# Fitting a minibinder to a BlaI/MecI/CopY family regulator

Our surface lay on the C-terminal helices of a BlaI/MecI/CopY family transcriptional regulator from an unclassified Acutalibacter. It was a stretch of valines, leucines and isoleucines bordered by charged residues, and an 82-residue minibinder covered it with its first and third helices.

The target: MQEYLLSKAEEKVMIFLWEQDRPLSVLEMLEAWENVGGKSWTDNYMRAIVRSLEDKGALEFHDLDHRGSRYARRFRPTFSKREYFTYLAKRSGVKVSEMVEVEAVAMAQKGDREGMQALIHELEAIIEEYRTRGEDAR

The starting binder: PPSPAENPALAEEFYHAVLQLLREVRELLAESPGDEPRRAELRRRARGLRRRVRAARRSGQIPEEAFDNFEAAFVMLLRLLR

The two are predicted to dock like this:
């Protein structure tokens, strides 16, 4: 899989898609993008971004739009927001344990109980995702 | 591919033990954060498990990425249990 740093526009689209939590066609992306206050992008511009993301392995074809008589390819992310930002941290040489230490100290000093619960859940997810990836590689 | 020294069964044991500790600490903090005997028990279990994980890393039984994830868990657990 050829994967590299996403452009600023590409990253915004991926963050948007992670929030939608379902496969979307380019037309569905444009419609939903405008509904959340996004920039009014042309169909051609969004298609170029989606093609670039597909070439990088960040998006994959999922299925065809089966609503009505129209034919459209729908796409979904190949990795989660957490996986992406963990990858960036590792690429920059920052260990997950170092990131967790800084955040846990800050939350404990502030008595941020909700933040601590969220961080525990994030860490559970990281450990579970790594275990699952190891099983898939086998 | 795993190296010849890697031990997938041990790694699996560590995954389950770490996830169990995270769950128990989450429950402690939600239900009875001031329960000092329970906190002390969880600290002992976390420190003991951490020693086993570190020994396994030194002997090459678990890969670096798994070790870093386990270390992240131990950092979190032990700070919460202070």
């Amino acid at each position: 899989m050829q994967e590299y740093l996403l452009s600023k526009a590409e990253e915004k689209v991926m963050i948007f898609l992670w929030e939608q939590d379902r496969p979307l066609s380019v037309l569905e992306m444009l419609e939903a993008w405008e509904n959340v206050g996004g920039k009014s992008w042309t169909d051609n511009y969004m298609r170029a971004i989606v093609r670039s993301l597909e070439d990088k392995g960040a998006l994959e074809f999922h299925d065809l739009d089966h609503r009505g008589s129209r034919y459209a390819r729908r796409f979904r992310p190949t990795f989660s927001k957490r996986e992406y930002f963990t990858y960036l941290a590792k690429r920059s040489g920052v260990k997950v344990s170092e990131m967790v230490e800084v955040e846990a100290v800050a939350m404990a000093q502030k008595g941020d109980r909700e933040g601590m619960q969220a961080l525990i859940h994030e860490l559970e997810a990281i450990i579970e995702e790594y275990r699952t990836r190891g099983e898939d590689a086998r | 591919p795993p190296s010849p020294a890697e031990n997938p069964a041990l790694a699996e044991e560590f995954y389950h033990a770490v996830l169990q500790l995270l769950r128990e600490v989450r429950e402690l903090l939600a239900e009875s954060p001031g329960d000092e005997p329970r906190r002390a028990e969880l600290r002992r279990r976390a420190r003991g498990l951490r020693r086993r994980v570190r020994a396994a890393r030194r002997s090459g039984q678990i890969p670096e990425e798994a070790f870093d994830n386990f270390e992240a868990a131990f950092v979190m657990l032990l700070r919460l249990l202070r």

Every structure and binding outcome here was computed, not measured. At each step a script changed the running best, the top binder so far, and only predicted improvements were carried forward.

## Tyr15Phe and Asn69Leu

We began with Tyr15Phe and Asn69Leu. The binder's Tyr15 rested against target Ile127, Tyr130 and Arg131, while its Asn69 only grazed the neighboring hydrophobic patch. Placed in the starting design, the pair favorably shifted predicted binding and became the running best.

The phenylalanine kept the same partners, and the leucine settled against target Ile126, Ile127 and Tyr130. Leucine probably suited that oily surface better than a polar amide, though either change could have supplied the gain.

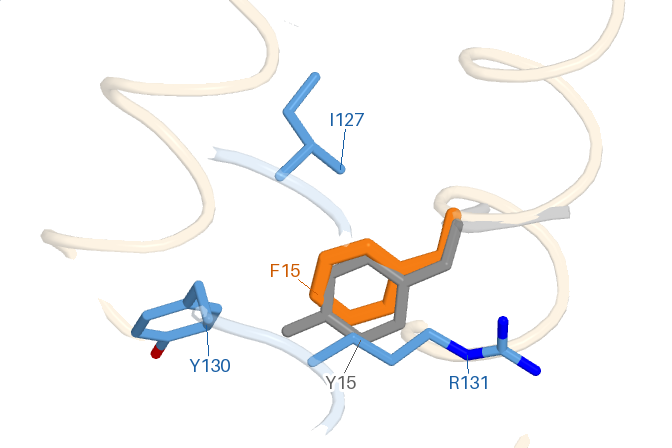
Tyr15Phe, with the old side chain gray, the new one orange, and target Ile127, Tyr130 and Arg131 blue. Each close-up shows one of several predicted models, with close polar atoms joined by dashes; the text follows the consensus of the predictions, so the two can differ.

## Phe15Trp and Leu22Met

Next came Phe15Trp and Leu22Met, both on the first helix. The phenylalanine touched target Ile127, Tyr130 and Arg131, and the leucine touched Ile120 and Glu124. In terms of predicted binding, the pair was an improvement over the running best, and both were kept.

Tryptophan met the same residues with a broader ring, while methionine additionally reached target Leu123 and Ile127. Fuller hydrophobic coverage was a plausible reason, with neither change tested alone.

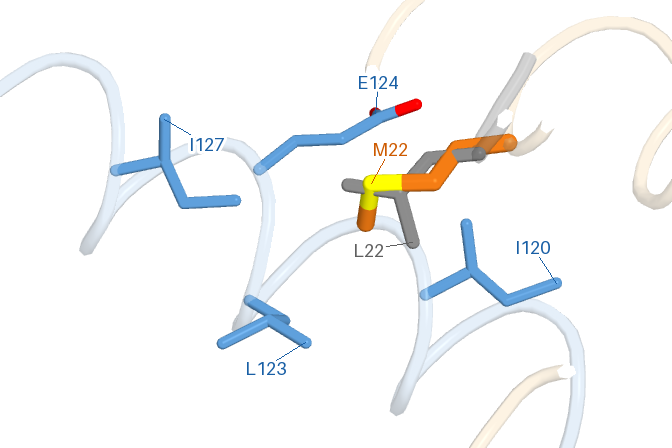
Leu22Met beside target Ile120, Leu123, Glu124 and Ile127.

## Glu12Asn and His16Trp

Glu12Asn and His16Trp altered first-helix residues facing target Arg131, which formed a salt bridge with the glutamate and only brushed the histidine. In silico, the pair was expected to lower affinity sharply.

Asparagine held no lasting contact, and tryptophan hardly engaged the arginine. The binder had apparently surrendered a charge pair for nothing in return.

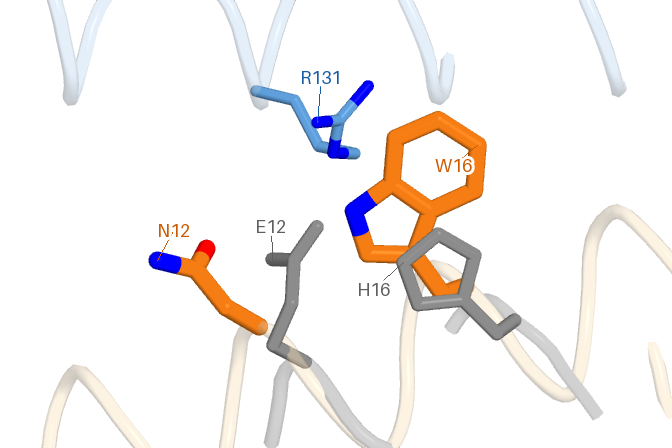
Glu12Asn and His16Trp near target Arg131.

## Asp68Arg

On the third helix, Asp68Arg replaced an aspartate that lay against target Lys95 and Val96 and hydrogen-bonded to the Val96 and Ser97 backbone and the Ser97 side chain. Placed in the running best, it unfavorably shifted modelled binding.

Arginine bonded to the backbone of target Gly93 instead, and the binder's Leu69 and Ala72 lost some packing. A short carboxylate can accept hydrogen bonds at the start of a helix, a job that a long, positive donor presumably could not do.

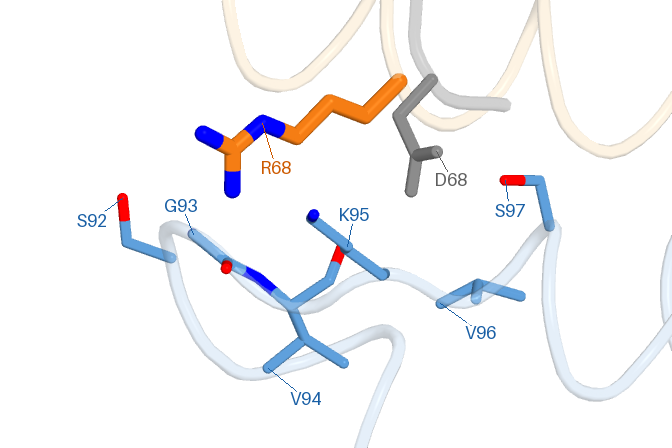
Asp68Arg with the target stretch from Ser92 to Ser97.

## Glu71His and Arg79Lys

Further along came Glu71His and Arg79Lys. The glutamate skimmed target Ser97, while the arginine paired with target Glu101 and touched Ala104 and Val105. In terms of computed binding, this was neither a clear gain nor a clear loss, so the running best stood.

Lysine preserved the salt bridge and packing, which suggested that either positive side chain could serve. Histidine leaned on target Ser97, but the binder's Asp68 lost contacts, perhaps offsetting that.

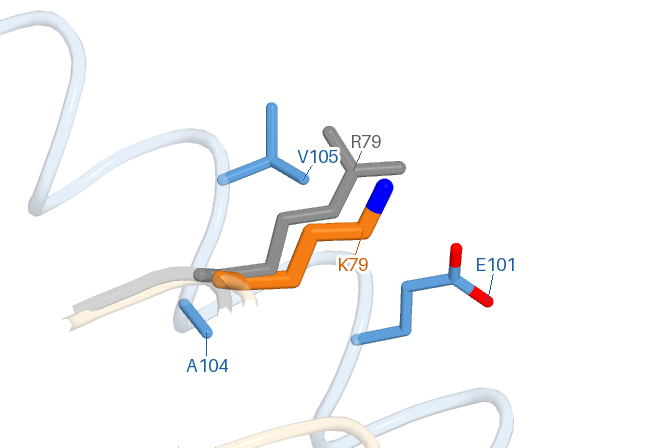
Arg79Lys beside target Glu101, Ala104 and Val105.

## Leu69Val

Leu69Val shortened a side chain that touched target Val96, Ile126, Ile127 and Tyr130. In silico, it was expected to lower affinity greatly.

The binder could no longer be placed reliably, so we had no new contacts to read. Valine is shorter than leucine and less comfortable in a helix, and either property might have mattered.

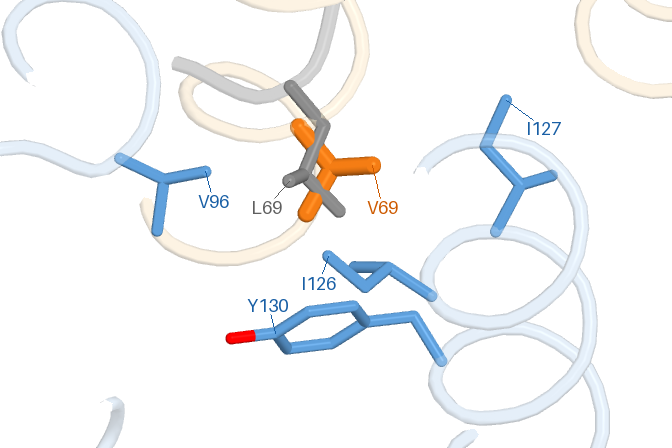
Leu69Val with target Val96, Ile126, Ile127 and Tyr130.

## Leu29Pro and Glu71Phe

This step combined Leu29Pro, at a first-helix residue touching target Met116, with Glu71Phe, at one just reaching Ser97. Placed in the running best, they shifted predicted binding very unfavorably.

Phenylalanine lay against target Ser97, but proline made no consistent contact, and the binder's Met76 lost target Leu123. Proline lacks the backbone hydrogen that a helix relies on, making it the likelier culprit, though the pairing left that unproven.

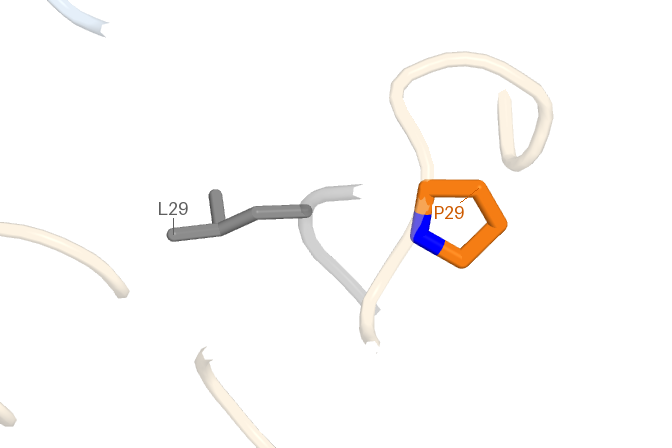
Leu29Pro, with the old binder laid onto the new pose and no target residue near enough to draw.

## Arg26Leu

Arg26Leu replaced a first-helix arginine that formed a salt bridge with target Glu124, bonded to the Gln117 backbone, and lay along Gln117, Ile120 and His121. In terms of predicted binding, it was a long step backward from the running best.

No dependable arrangement of the complex emerged. Leucine could mimic arginine's greasy stem but not its charged tip, so the polar interactions probably mattered.

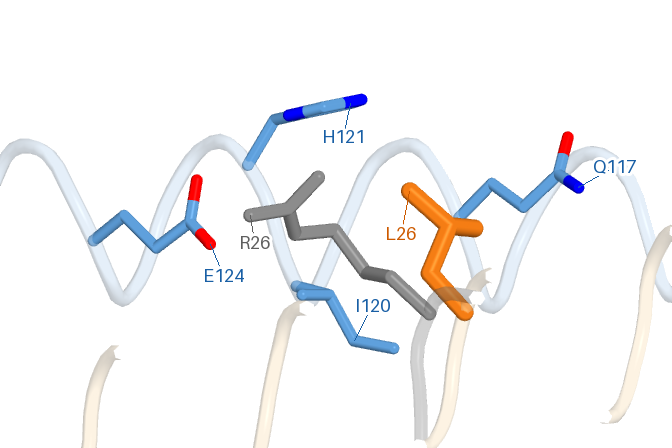
Arg26Leu with target Gln117, Ile120, His121 and Glu124.

## Ala66Phe

Ala66Phe put a ring where a third-helix methyl group had met target Tyr130. In silico, the expected affinity fell steeply.

Phenylalanine found no stable partner, and the binder's Leu69 lost target Ile127, although its Leu19 gained contacts. The likely reading was that alanine allowed a close approach that the ring disturbed.

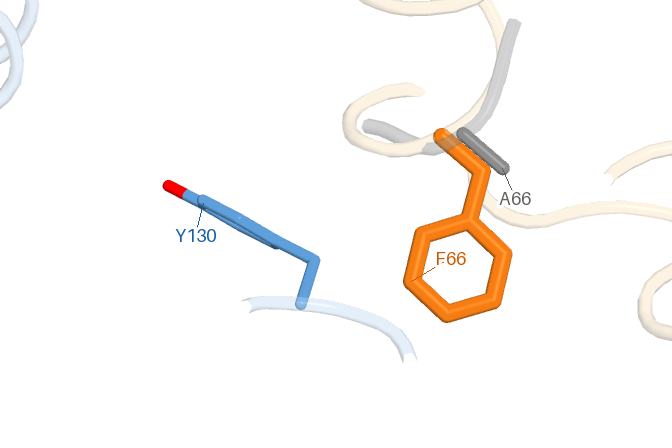
Ala66Phe near target Tyr130.

## Arg26Tyr and Asp68Glu

Arg26Tyr and Asp68Glu changed the arginine paired with target Glu124 and the aspartate bonded to target Val96 and Ser97. Placed in the running best, they moved modelled binding strongly in the unfavorable direction.

Tyrosine kept the packing and hydrogen-bonded to target His121, but the salt bridge vanished. Glutamate kept the hydrogen bonds, yet packing around target Val96 and Val100 loosened. The missing charge, the longer acid or both could have been responsible.

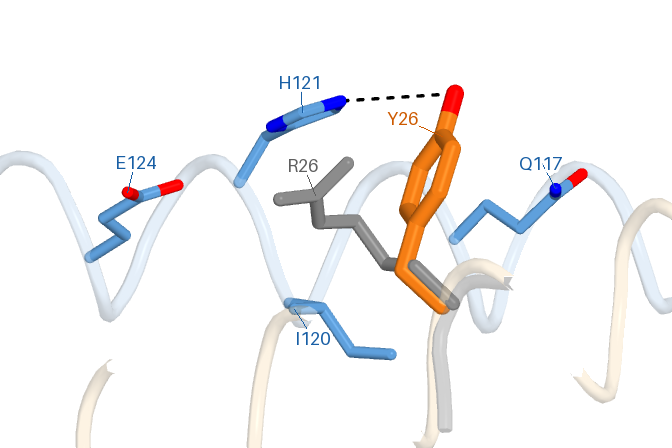
Arg26Tyr beside target Gln117, Ile120, His121 and Glu124.

## Leu80Phe

Near the end of the third helix, Leu80Phe replaced a leucine resting on target Met116 and Ile120. In terms of predicted binding, it improved on the running best and was carried forward.

Phenylalanine held those partners and added target Ala104 and Met107. The binder's Met76 also reached target Ala104, and its Arg79 reached Ala108. This change came alone and so earned the credit, probably by filling hydrophobic space that leucine had left open.

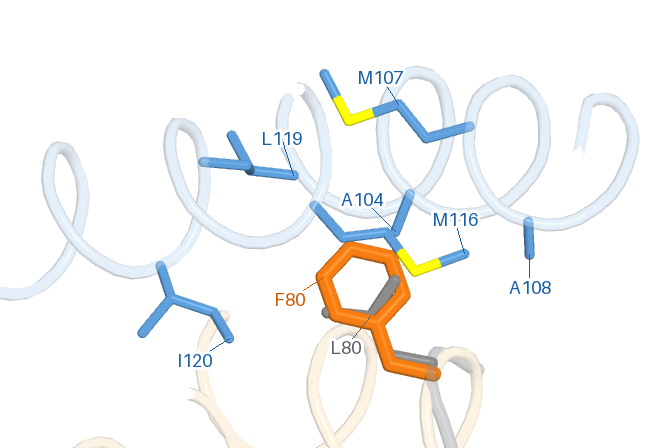
Leu80Phe among target Ala104, Met107, Ala108, Met116, Leu119 and Ile120.

## Arg26Leu and Leu69Phe

Arg26Leu then returned with Leu69Phe. The arginine still paired with target Glu124, and the leucine touched target Val96, Ile127 and Tyr130. In silico, the pair was expected to weaken affinity severely.

The binder's position was too uncertain to assign contacts. Because Arg26Leu had done the same alone, we learned little about phenylalanine here.

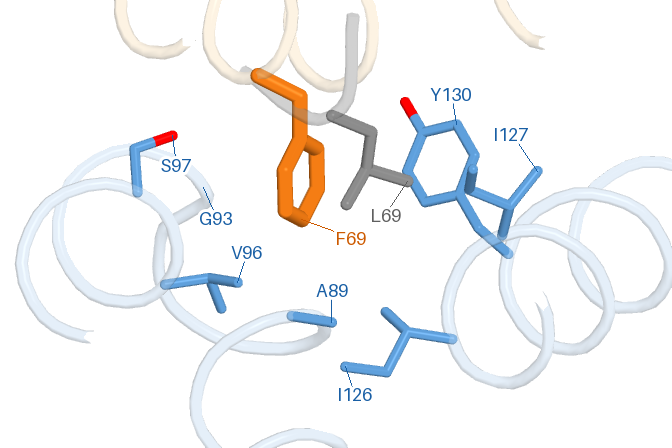
Leu69Phe with target residues including Val96, Ile126, Ile127 and Tyr130.

## Ala30His

Ala30His changed a first-helix alanine in glancing contact with target Gln117. Placed in the running best, it left predicted binding about where it was and was not kept.

Histidine also merely brushed the glutamine, suggesting an edge position with room to spare.

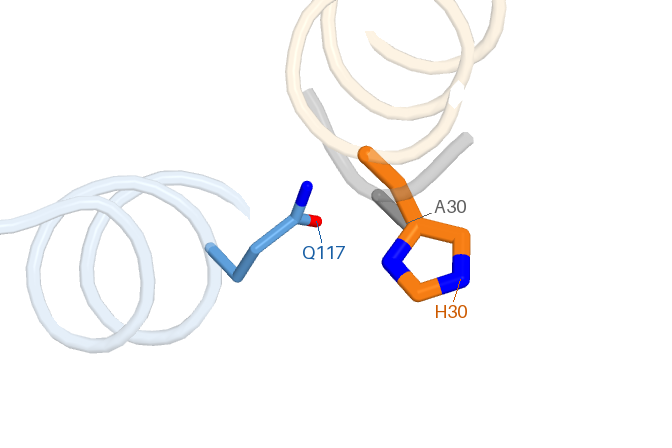
Ala30His near target Gln117.

## Asp68Glu and Phe80Leu

Asp68Glu and Phe80Leu revisited the aspartate bonded to target Val96 and Ser97 and the ring touching target Ala104, Met107, Met116 and Ile120. In terms of computed binding, they were a step backward from the running best.

This time glutamate lost the hydrogen bonds and touched only target Lys95, while leucine fell short of Met107. Undoing the earlier gain probably cost something, and the longer acid may have added to it.

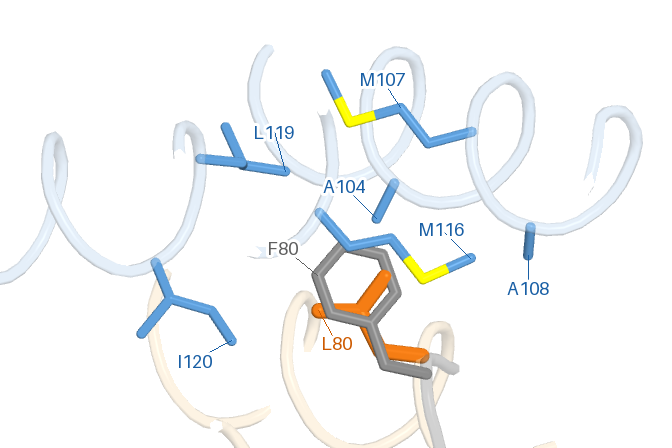
Phe80Leu among target residues including Ala104, Met107, Met116 and Ile120.

## Met76His and Phe80Leu

Met76His came with Phe80Leu. The methionine nestled among target Val100, Ala104, Leu119, Ile120 and Leu123, and the phenylalanine covered the adjoining patch toward Met107 and Met116. In silico, the pair was expected to lower affinity by a wide margin.

The complex had no trustworthy geometry. Since leucine had been tolerated at binder position 80 earlier, suspicion fell mainly on polar histidine in such hydrophobic surroundings.

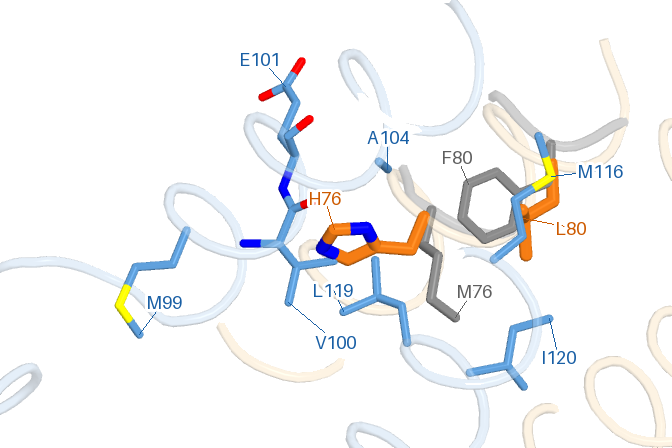
Met76His and Phe80Leu, laid onto the earlier design's pose, with target residues including Val100, Ala104, Met116 and Ile120.

## Leu19Ile and Ala30Val

Back on the first helix were Leu19Ile and Ala30Val. The leucine touched target Glu124 and Ile127, and the alanine grazed Gln117. Placed in the running best, they left modelled binding essentially unchanged, and neither was retained.

Isoleucine made only faint contact, while valine closed against target Gln117. A small loss and gain may have cancelled, or neither mattered much.

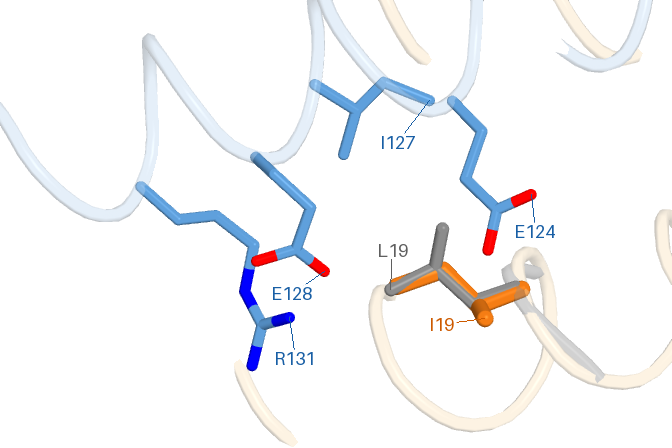
Leu19Ile near target Glu124, Ile127, Glu128 and Arg131.

## Ala66Met

Ala66Met again changed the alanine against target Tyr130. In terms of predicted binding, it was a step backward, though a smaller one than phenylalanine had been there.

Methionine still touched the tyrosine, so the contacts did not explain the loss. Perhaps a flexible chain fitted a tight spot better than a ring, but less well than a methyl group.

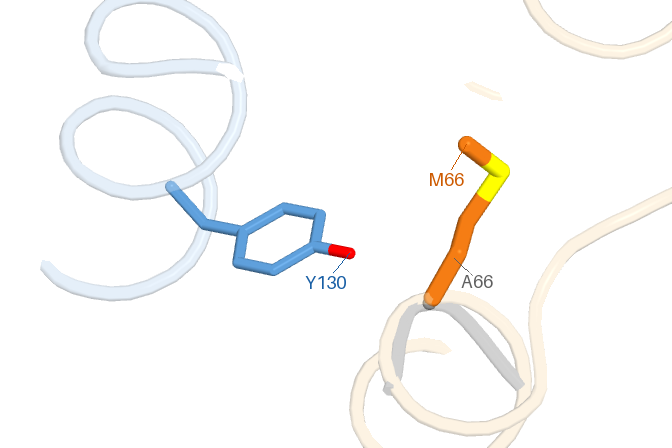
Ala66Met beside target Tyr130.

## Ala30Leu and Glu65Tyr

Ala30Leu and Glu65Tyr replaced the alanine near target Gln117 and a third-helix glutamate that paired with target Lys90 and touched Tyr130. In silico, they were expected to lower affinity.

Leucine scarcely met the target. Tyrosine reached target Tyr130, Gly134 and Glu135, bonding to the Glu135 backbone, but the salt bridge disappeared and the binder's Ala66 left the target's Tyr130. Those losses were the likelier cause, although neither change was isolated.

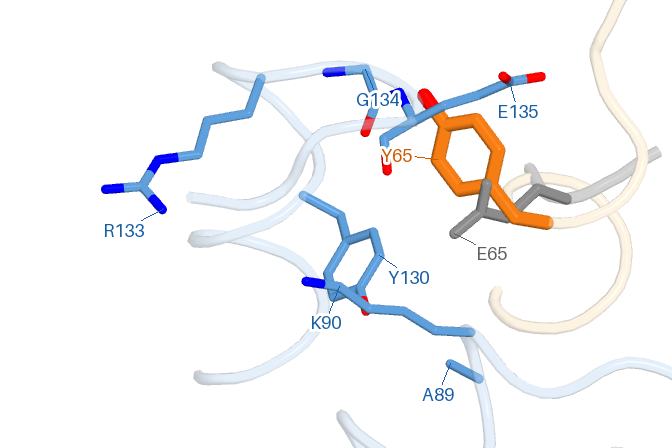
Glu65Tyr with target residues including Lys90, Tyr130, Gly134 and Glu135.

## The final design

The overall best carried Tyr15Trp (by way of phenylalanine), Leu22Met, Asn69Leu and Leu80Phe. Its predicted binding was far better than the start's, and its interface was modelled with confidence.

Its sequence: PPSPAENPALAEEFWHAVLQLMREVRELLAESPGDEPRRAELRRRARGLRRRVRAARRSGQIPEEAFDLFEAAFVMLLRFLR

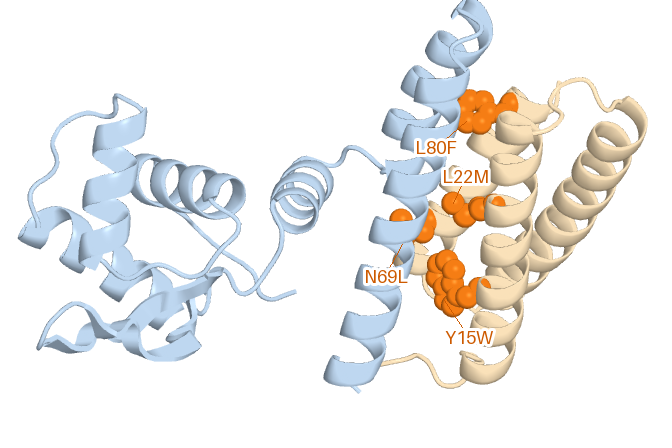
The whole final complex, with the target pale blue, the binder pale orange, and side chains that differ from the start as orange spheres.

## What this target wanted from a binder

The predictions favored a well-filled hydrophobic center. On the binder, that meant leucine at 69 against target Val96, Ile127 and Tyr130, and phenylalanine at 80 reaching target Met107. Paired changes also supported a large aromatic at binder position 15 and methionines at 22 and 76.

Around that center, they favored the binder's Arg26, paired with target Glu124, and its Asp68, bonded to the target backbone at Val96 and Ser97. Less directly, they supported acids at binder positions 12 and 65, facing target Arg131 and Lys90. Binder positions 19, 30, 71 and 79 accepted some substitutions without clear benefit.

The predictions argued against bulk at binder position 66, valine at 69, arginine at 68 and loss of the charge at 26, and probably against glutamate at 68, proline at 29 and a polar residue at 76. They favored extra hydrophobic size where the target had room for it and the surrounding polar anchors stayed in place.